# Reading a nanobody interface with the flagellar protein FliS

Our target was the bacterial flagellar protein FliS: MQNYTTLNNRRPNMNPYLVKDILEATQQQLVIKLYDLAIVSCKKHELRKTNNAIQALIDALNFEEENASQIATGLFKLYKYCQDQMRNSNYPIVVRILSELRESWVSVFNNN

Our starting binder was this nanobody: EVQLVESGGGLVQAGGSLRLSCVASGISSGLAFMAWYRQPPGNERDWVATILVLSPTYADSVKGRFTVSRDNAKNTLYLQMNSLEPEDTATYYCWDELRRIWGQGTLVTVSS

Modelled complex:
């Protein structure tokens, strides 16, 4: 059985600092884009677009690496709650939750 | 620099109540992922409660007695502790899940 792909994805001849910055920025930008997609589509009352974007956020959760299963579990429950609220046409609460989460992530990415 | 400062600890008799505060400085928003931990004397730091936006979760040992909440206007996290027991004696820390920073801690002593 192969070890996890992270070991196989290293580029030994590249500057480690530059590669890390590029990969981190791409990952961070993707997360923010998913929040923006969900928020914009929620404001337009687009159930399927919103819930698909939220589902992508759910699918990105890492329950194994964090060991802080409370965080990943909490995010999972909150995202599922948002999907349920979309099904009940409760759009303002979904916008509020996703916007708070987005601002928290942006604050972390910019201060780190 | 983001800093977390806890307050509200002290000496209280068993059965009493205390309200802890954790004030964040150096940011205007982004406290969507906050937690309380506690470290009993001579022991490891234990999880107490997490609040994710509007969704709190609690360790079994404190359910029904402790309530975590937030005041976004004050950038403050609260822990309301009721029905305190001697086993609740610990230094209480607030924790920013995303930024991975601890507060300084506030000591709670529950006497029998």
């Amino acid at each position: 059985m192969q070890n996890y792909t992270t070991l196989n994805n290293r580029r030994p001849n590249m500057n480690p600092y530059l590669v890390k910055d590029i990969l981190e920025a791409t990952q961070q930008q993707l997360v923010i884009k998913l929040y923006d997609l969900a928020i914009v589509s929620c404001k337009k009352h687009e159930l399927r677009k919103t819930n698909n974007a939220i589902q992508a956020l759910i699918d990105a959760l890492n329950f194994e690496e964090e060991n802080a299963s409370q965080i990943a579990t909490g995010l999972f429950k909150l995202y599922k709650y948002c999907q349920d609220q979309m099904r009940n046409s409760n759009y303002p609460i979904v916008v509020r939750i996703l916007s708070e989460l987005r601002e928290s992530w942006v604050s972390v990415f910019n201060n780190n | 620099e983001v800093q977390l400062v806890e307050s509200g600890g002290g000496l209280v008799q068993a059965g009493g109540s205390l309200r802890l505060s954790c004030v964040a400085s150096g940011i205007s928003s982004g406290l969507a992922f906050m937690a309380w931990y506690r470290q009993p004397p001579g022991n490891e730091r234990d999880w107490v409660a997490t609040i994710l936006v509007l969704s709190p979760t609690y360790a079994d040992s404190v359910k029904g007695r402790f309530t975590v909440s937030r005041d976004n206007a004050k950038n403050t996290l609260y822990l309301q502790m009721n029905s305190l027991e001697p086993e609740d004696t610990a230094t209480y820390y607030c924790w920013d899940e995303l930024r991975r920073i601890w507060g300084q801690g506030t000591l709670v002593t529950v006497s029998s």

Let's begin with the site, a helical surface of FliS. In the starting model, the nanobody's three binding loops, CDR1 to CDR3, covered a hydrophobic patch including target Ile71, Leu78, Leu101, Trp105 and Val108, with polar contacts to Glu100, Ser104 and Ser107. Numbering runs sequentially along each chain, without an antibody scheme.

Both the structures and the effects on binding were computed, not measured. Each trial mutated the best design so far, which we'll call the incumbent.

## 1. Position 27

We start in CDR1 with isoleucine 27 to aspartate, which was predicted to impair binding. Ile27 had only grazed target Ser107 and Asn111, yet the variant could not be placed reliably on FliS. Such slight contacts did not explain the loss.

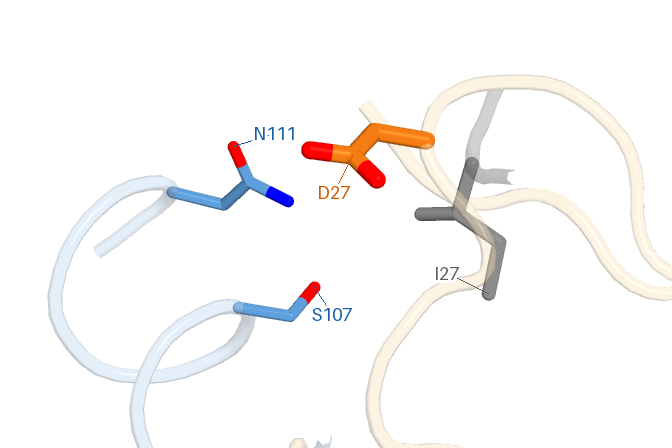
Isoleucine 27 to aspartate, overlaid on the earlier pose, with the old side chain gray, the new one orange, and target Ser107 and Asn111 blue. Each close-up shows one of several predicted models, with close polar atoms joined by dashes; the text follows the consensus of the predictions, so the two can differ.

## 2. Positions 53 and 98

With valine 53 to isoleucine in CDR2 and leucine 98 to tyrosine in CDR3, the modelled interaction got weaker. Val53 had nestled among target Leu78, Ile97, Glu100 and Leu101, while Leu98 lay against target Trp105 and Val108. No dependable complex emerged, perhaps because one or both larger side chains crowded these patches.

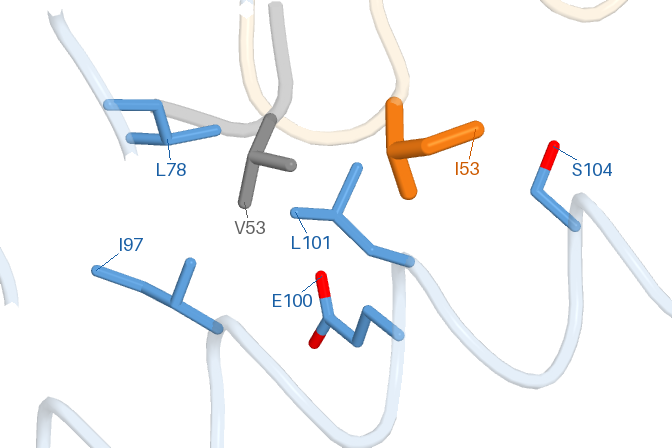
Valine 53 to isoleucine, among target Leu78, Ile97, Glu100 and Leu101.

## 3. Position 30

Glycine 30 to aspartate, in CDR1, was disfavored by the calculation. The glycine backbone had hydrogen-bonded to target Ser104, and the variant's placement was uncertain. Aspartate may have restricted the loop or brought negative charge too near target Glu100.

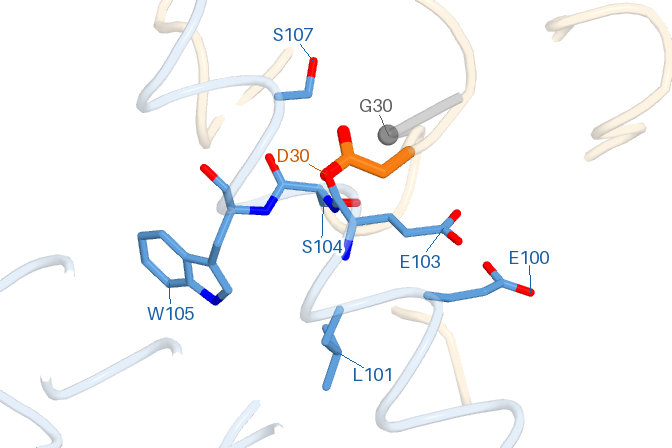
Glycine 30 to aspartate, overlaid on the earlier pose near target Glu100, Glu103 and Ser104.

## 4. Positions 52 and 98

Next came leucine 52 to phenylalanine in CDR2 and leucine 98 to asparagine in CDR3, a variant predicted to bind more weakly. Leu52 had rested on target Gly74 and Leu78, where a ring might fit poorly, and asparagine offered less hydrophobic surface to target Trp105 and Val108. Without a trustworthy model, either mutation could have been responsible.

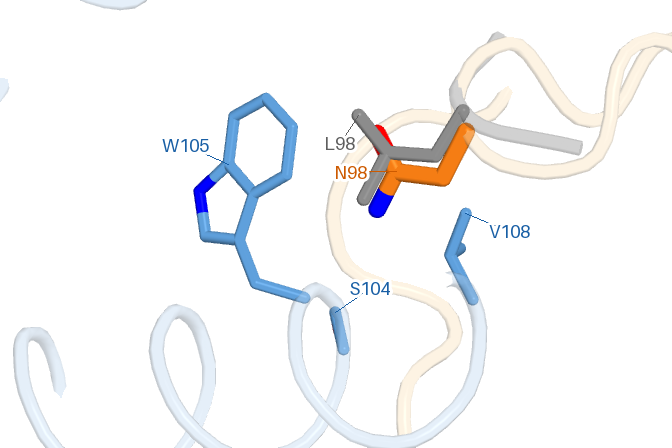
Leucine 98 to asparagine, overlaid on the earlier pose beside target Ser104, Trp105 and Val108.

## 5. Position 97

Changing glutamate 97 to proline in CDR3 weakened the modelled interaction. Glu97 had leaned on target Ile71, whereas the variant found no convincing arrangement. Proline constrains the backbone and may have distorted the loop. The starting design remained the incumbent.

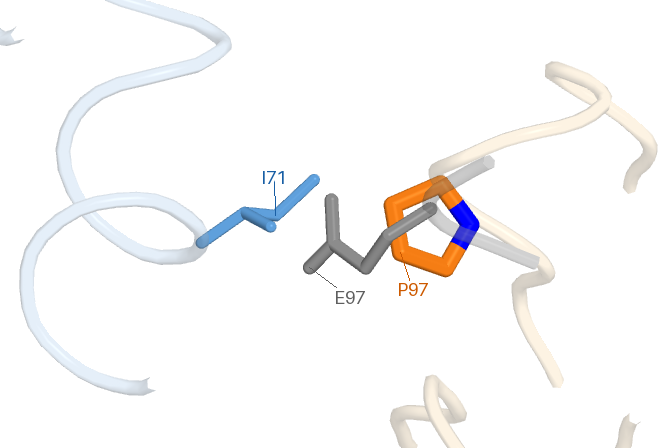
Glutamate 97 to proline, beside target Ile71.

## 6. Position 55

Serine 55 to tyrosine, in CDR2, was predicted to improve binding. Serine had made no consistent contact, but tyrosine lay against target Lys77 and hydrogen-bonded to it. A lysine offers both a hydrocarbon stem and a polar tip, which plausibly suited the ring and its hydroxyl. The nanobody also shifted, bringing its Phe33 against target Ser104. This became the incumbent.

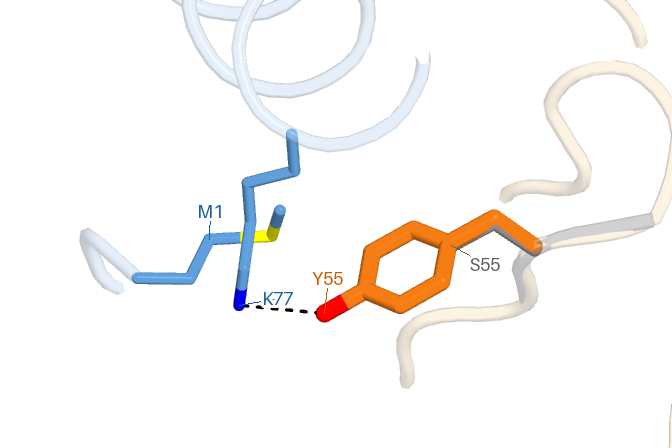
Serine 55 to tyrosine near target Lys77, with the old binder overlaid on the new pose.

## 7. Positions 52 and 57

Two CDR2 mutations, leucine 52 to isoleucine and threonine 57 to methionine, made the modelled interaction stronger, and both were kept. Ile52 retained target Gly74 and Leu78 while trading Leu75 for Ile71. Met57 reached target Gln70 and Gly74, where threonine had made no lasting contact. Glycine leaves a helix surface exposed, and a flexible methionine may have covered it well.

As the nanobody moved, its Trp47 met target Gln70 and its Leu54 met target Leu78, although its Ala32 lost a backbone hydrogen bond to target Ser104. Neither mutation could be credited alone.

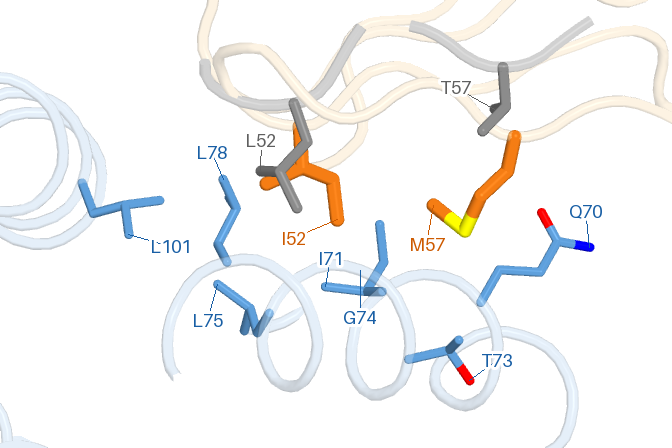
Leucine 52 to isoleucine and threonine 57 to methionine, near target Gln70, Ile71, Gly74 and Leu78.

## 8. Positions 54 and 57

Still in CDR2, leucine 54 to isoleucine with methionine 57 to serine left predicted binding about the same. Ile54 added target Tyr81 to the existing Leu78 and Ile97 contacts, while Ser57 let go of target Gln70 and Gly74. Elsewhere, CDR1 regained backbone hydrogen bonds to target Ser104, and binder Asn72 lost its bond to target Glu100. Gains and losses may have cancelled, and the incumbent stayed.

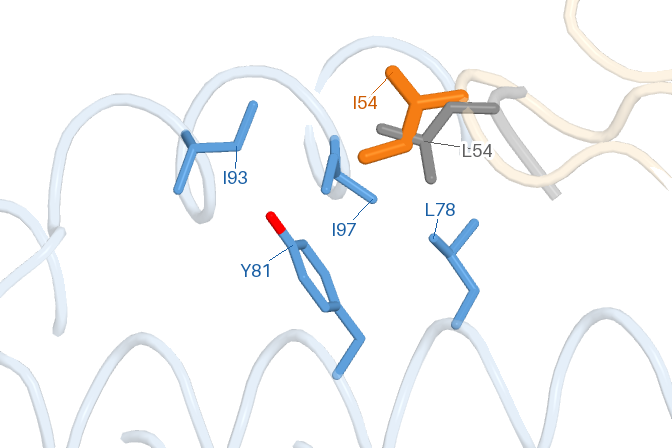
Leucine 54 to isoleucine, beside target Leu78, Tyr81 and Ile97.

## 9. Positions 33 and 99

Phenylalanine 33 to histidine in CDR1, with arginine 99 to aspartate in CDR3, was strongly disfavored by the calculation. Consider how much of FliS Phe33 had touched: Ile71, Leu75, Leu101, Ser104 and Trp105. A smaller, polar ring probably suited that cluster poorly. Aspartate also reversed the charge of a residue that had hydrogen-bonded to target Ser107. No reliable complex formed, and the two effects could not be separated.

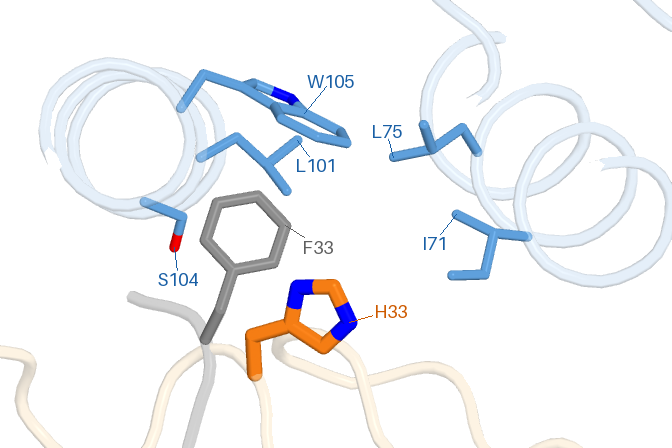
Phenylalanine 33 to histidine, among target Ile71, Leu75, Leu101 and Trp105.

## 10. Positions 98 and 99

The CDR3 variant with leucine 98 to tyrosine and arginine 99 to tyrosine was expected to be a much weaker binder. Leucine had fitted against target Ser104, Trp105 and Val108, with arginine bonding to target Ser107. Adjacent aromatic rings may have been too bulky here, though the model was too uncertain to show their contacts.

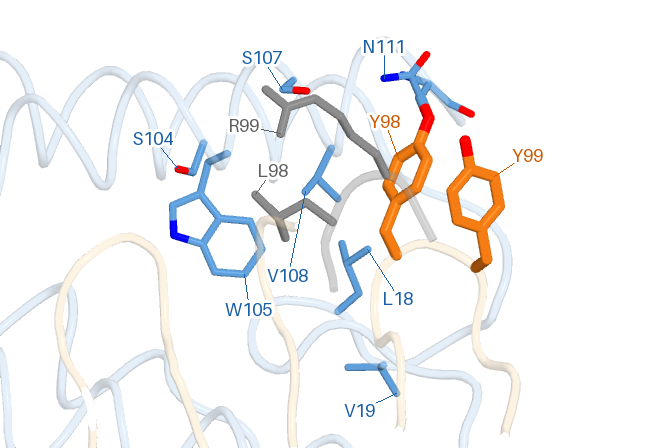
Leucine 98 to tyrosine and arginine 99 to tyrosine, near target Trp105, Ser107 and Val108.

## 11. Position 100

Arginine 100 to lysine, in CDR3, made little difference to predicted binding and was not kept. Arginine had touched target Pro16 and Tyr17; after a shift in the complex, lysine touched target Asn13 instead. Both are long and positive, and those particular contacts seemed dispensable.

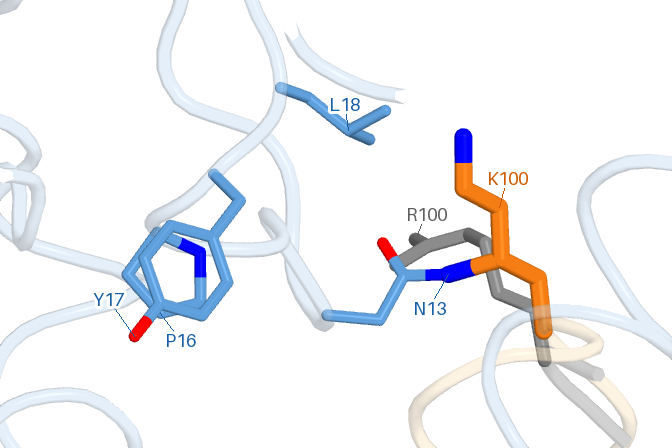
Arginine 100 to lysine, near target Asn13, Pro16 and Tyr17.

## 12. Positions 98 and 100

In the same loop, leucine 98 to aspartate with arginine 100 to serine was predicted to impair binding severely. Asp98 gained a hydrogen bond to target Ser104 and a backbone one to Asn111, but lost target Trp105. Ser100 had no steady partner, and binder Glu97 slipped off target Ile71. The new hydrogen bonds apparently could not repay the lost packing, although the blame belonged to the pair.

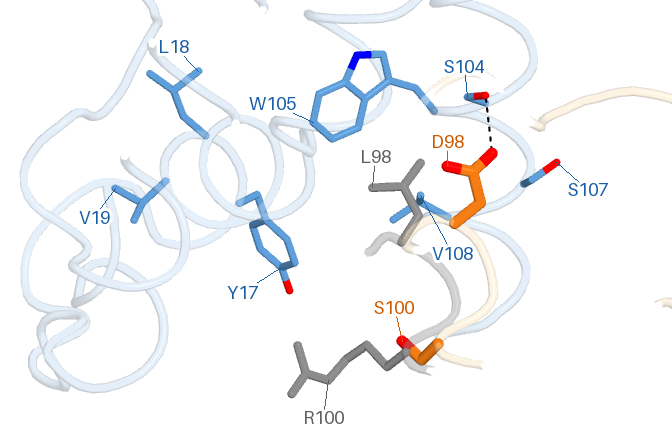
Leucine 98 to aspartate and arginine 100 to serine, near target Tyr17, Ser104, Trp105 and Val108.

## 13. Positions 54 and 55

Back in CDR2, leucine 54 to isoleucine with tyrosine 55 to valine gave a design predicted to bind more tightly. Ile54 again added target Tyr81. Val55 kept target Lys77 and Leu78, giving up the tyrosine's contact with Gly74. Compact, branched side chains seemed to suit this stretch of helix, though their separate contributions were unknown. Both entered the incumbent.

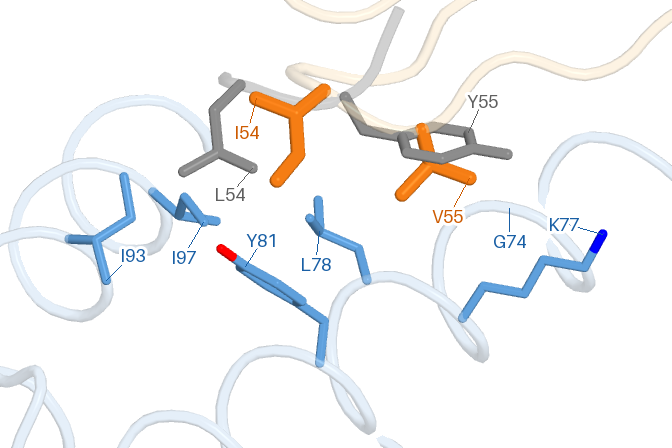
Leucine 54 to isoleucine and tyrosine 55 to valine, beside target Lys77, Leu78 and Tyr81.

## 14. Positions 33 and 52

With phenylalanine 33 to tyrosine in CDR1 and isoleucine 52 to leucine in CDR2, the modelled interaction got far weaker. In the shifted complex, Tyr33 kept target Ile71 but lost Leu75, Leu101, Ser104 and Trp105. Leu52 exchanged target Ile71 for Leu75 and Leu78. Since earlier incumbents had carried leucine there, a hydroxyl ill-suited to the hydrophobic cluster was the likelier cause, but it was not tested alone.

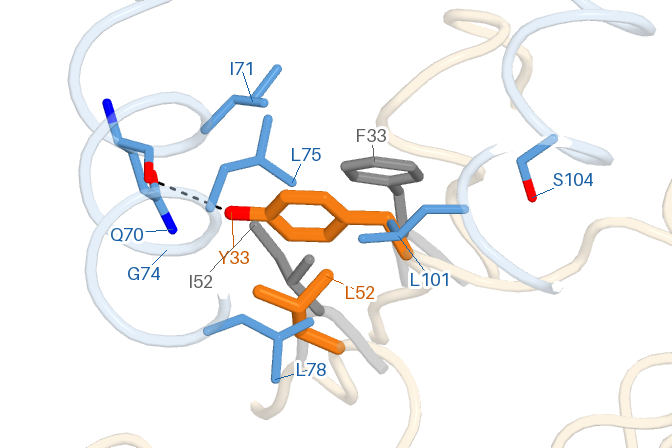
Phenylalanine 33 to tyrosine and isoleucine 52 to leucine, near target Ile71, Leu75 and Leu101.

## 15. Positions 97 and 98

Glutamate 97 to methionine and leucine 98 to isoleucine, both in CDR3, were favored by the calculation and carried forward together. Their partners did not change: target Ile71 for Met97, and target Ser104, Trp105 and Val108 for Ile98. Removing a charge beside hydrophobic surface may have helped, as may the new branching.

The nanobody also resettled. It lost packing around target Pro12, while its Arg100 hydrogen-bonded to that proline's backbone and its Thr50 to target Gln70.

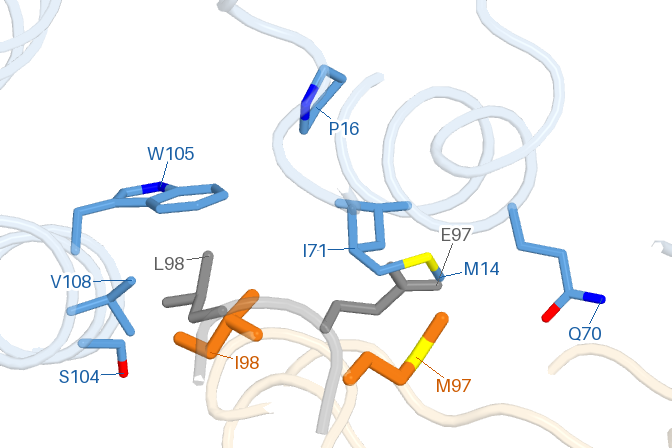
Glutamate 97 to methionine and leucine 98 to isoleucine, beside target Ile71, Trp105 and Val108.

## 16. Positions 55 and 100

After valine 55 to tyrosine in CDR2 and arginine 100 to lysine in CDR3, predicted binding was essentially unchanged. Tyr55 added target Gly74, while binder Met57 lost target Thr73 and Gly74. Lys100 gave up the bond to target Pro12 but escaped the like charge of target Arg11. These trades may have balanced, and neither mutation was kept.

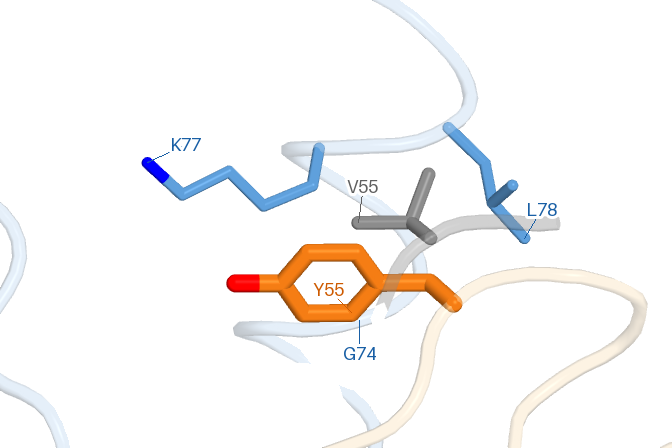
Valine 55 to tyrosine, beside target Gly74, Lys77 and Leu78.

## 17. Positions 55 and 100

At the same sites, valine 55 to tryptophan with arginine 100 to methionine was expected to give a weaker binder. The complex shifted, Trp55 held target Lys77 but lost Leu78, and Met100 made no persistent contact. An oversized ring, the lost positive charge, or both could have mattered.

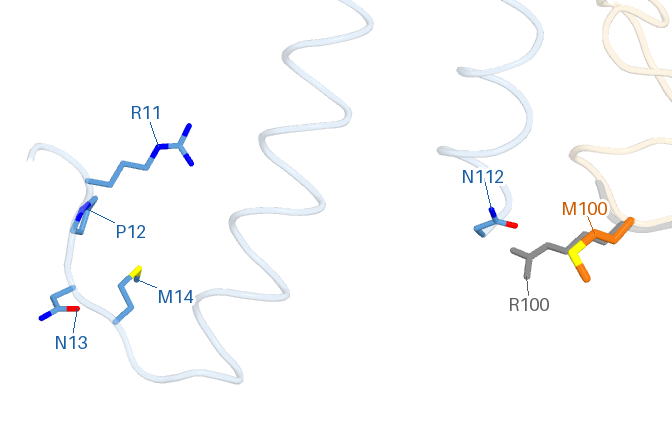
Arginine 100 to methionine, near target Arg11, Pro12 and Asn13.

## 18. Positions 55 and 100

The variant combining valine 55 to serine with arginine 100 to tyrosine was predicted to bind more weakly. Ser55 only brushed target Lys77 and Leu78, and Tyr100 found nothing to replace the bond to target Pro12. Serine probably offered too little surface, though the paired mutation left that uncertain.

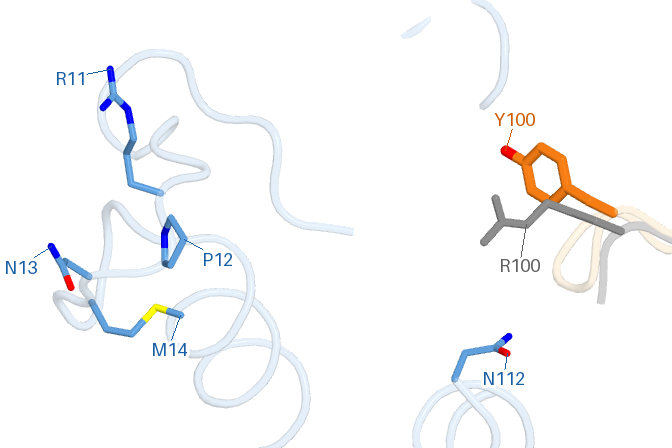
Arginine 100 to tyrosine, near target Arg11, Pro12 and Asn13.

## What FliS asked of a binder

The best design came from trial 15 and was predicted to bind far more tightly than the start, with a confidently modelled interface. Its new residues were Ile52, Ile54, Val55, Met57, Met97 and Ile98.

Its sequence was: EVQLVESGGGLVQAGGSLRLSCVASGISSGLAFMAWYRQPPGNERDWVATIIVIVPMYADSVKGRFTVSRDNAKNTLYLQMNSLEPEDTATYYCWDMIRRIWGQGTLVTVSS

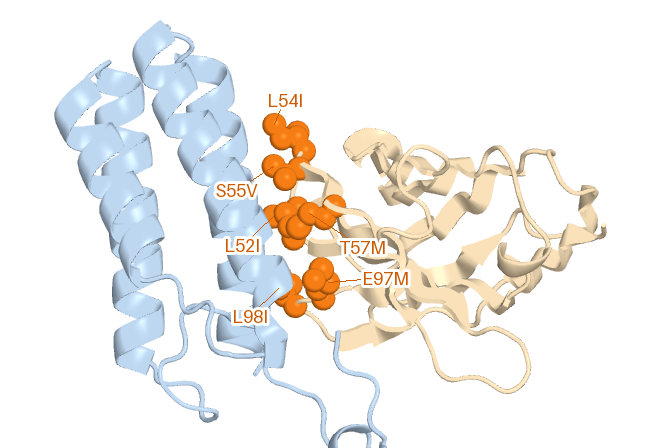
The final complex, with FliS pale blue, the nanobody pale orange, and side chains that differ from the start as orange spheres.

So what did the predictions favor? At the centre, they favored hydrophobic packing: binder Phe33 among target Ile71, Leu75, Leu101 and Trp105, Met97 on target Ile71, and an aliphatic residue at 98 on target Trp105 and Val108. In CDR2, they favored branched hydrophobic residues at 52 to 54, valine or tyrosine at 55, and Met57, together covering the target helix from Ile71 to Tyr81.

Polar contacts framed that core. Framework Arg70 formed a salt bridge and Asn72 a hydrogen bond with target Glu100, while binder Trp47 and Thr50 bonded to target Gln70, though none of these was varied. Binder Arg99 bonded to target Ser107, and position 100 accepted arginine or lysine.

The calculations disfavored aspartate at binder position 27 or 30 and proline at 97. On the less direct evidence of paired mutations, they also argued against polar rings at 33, polar or aromatic residues at 98, and giving up the positive side chains at 99 and 100.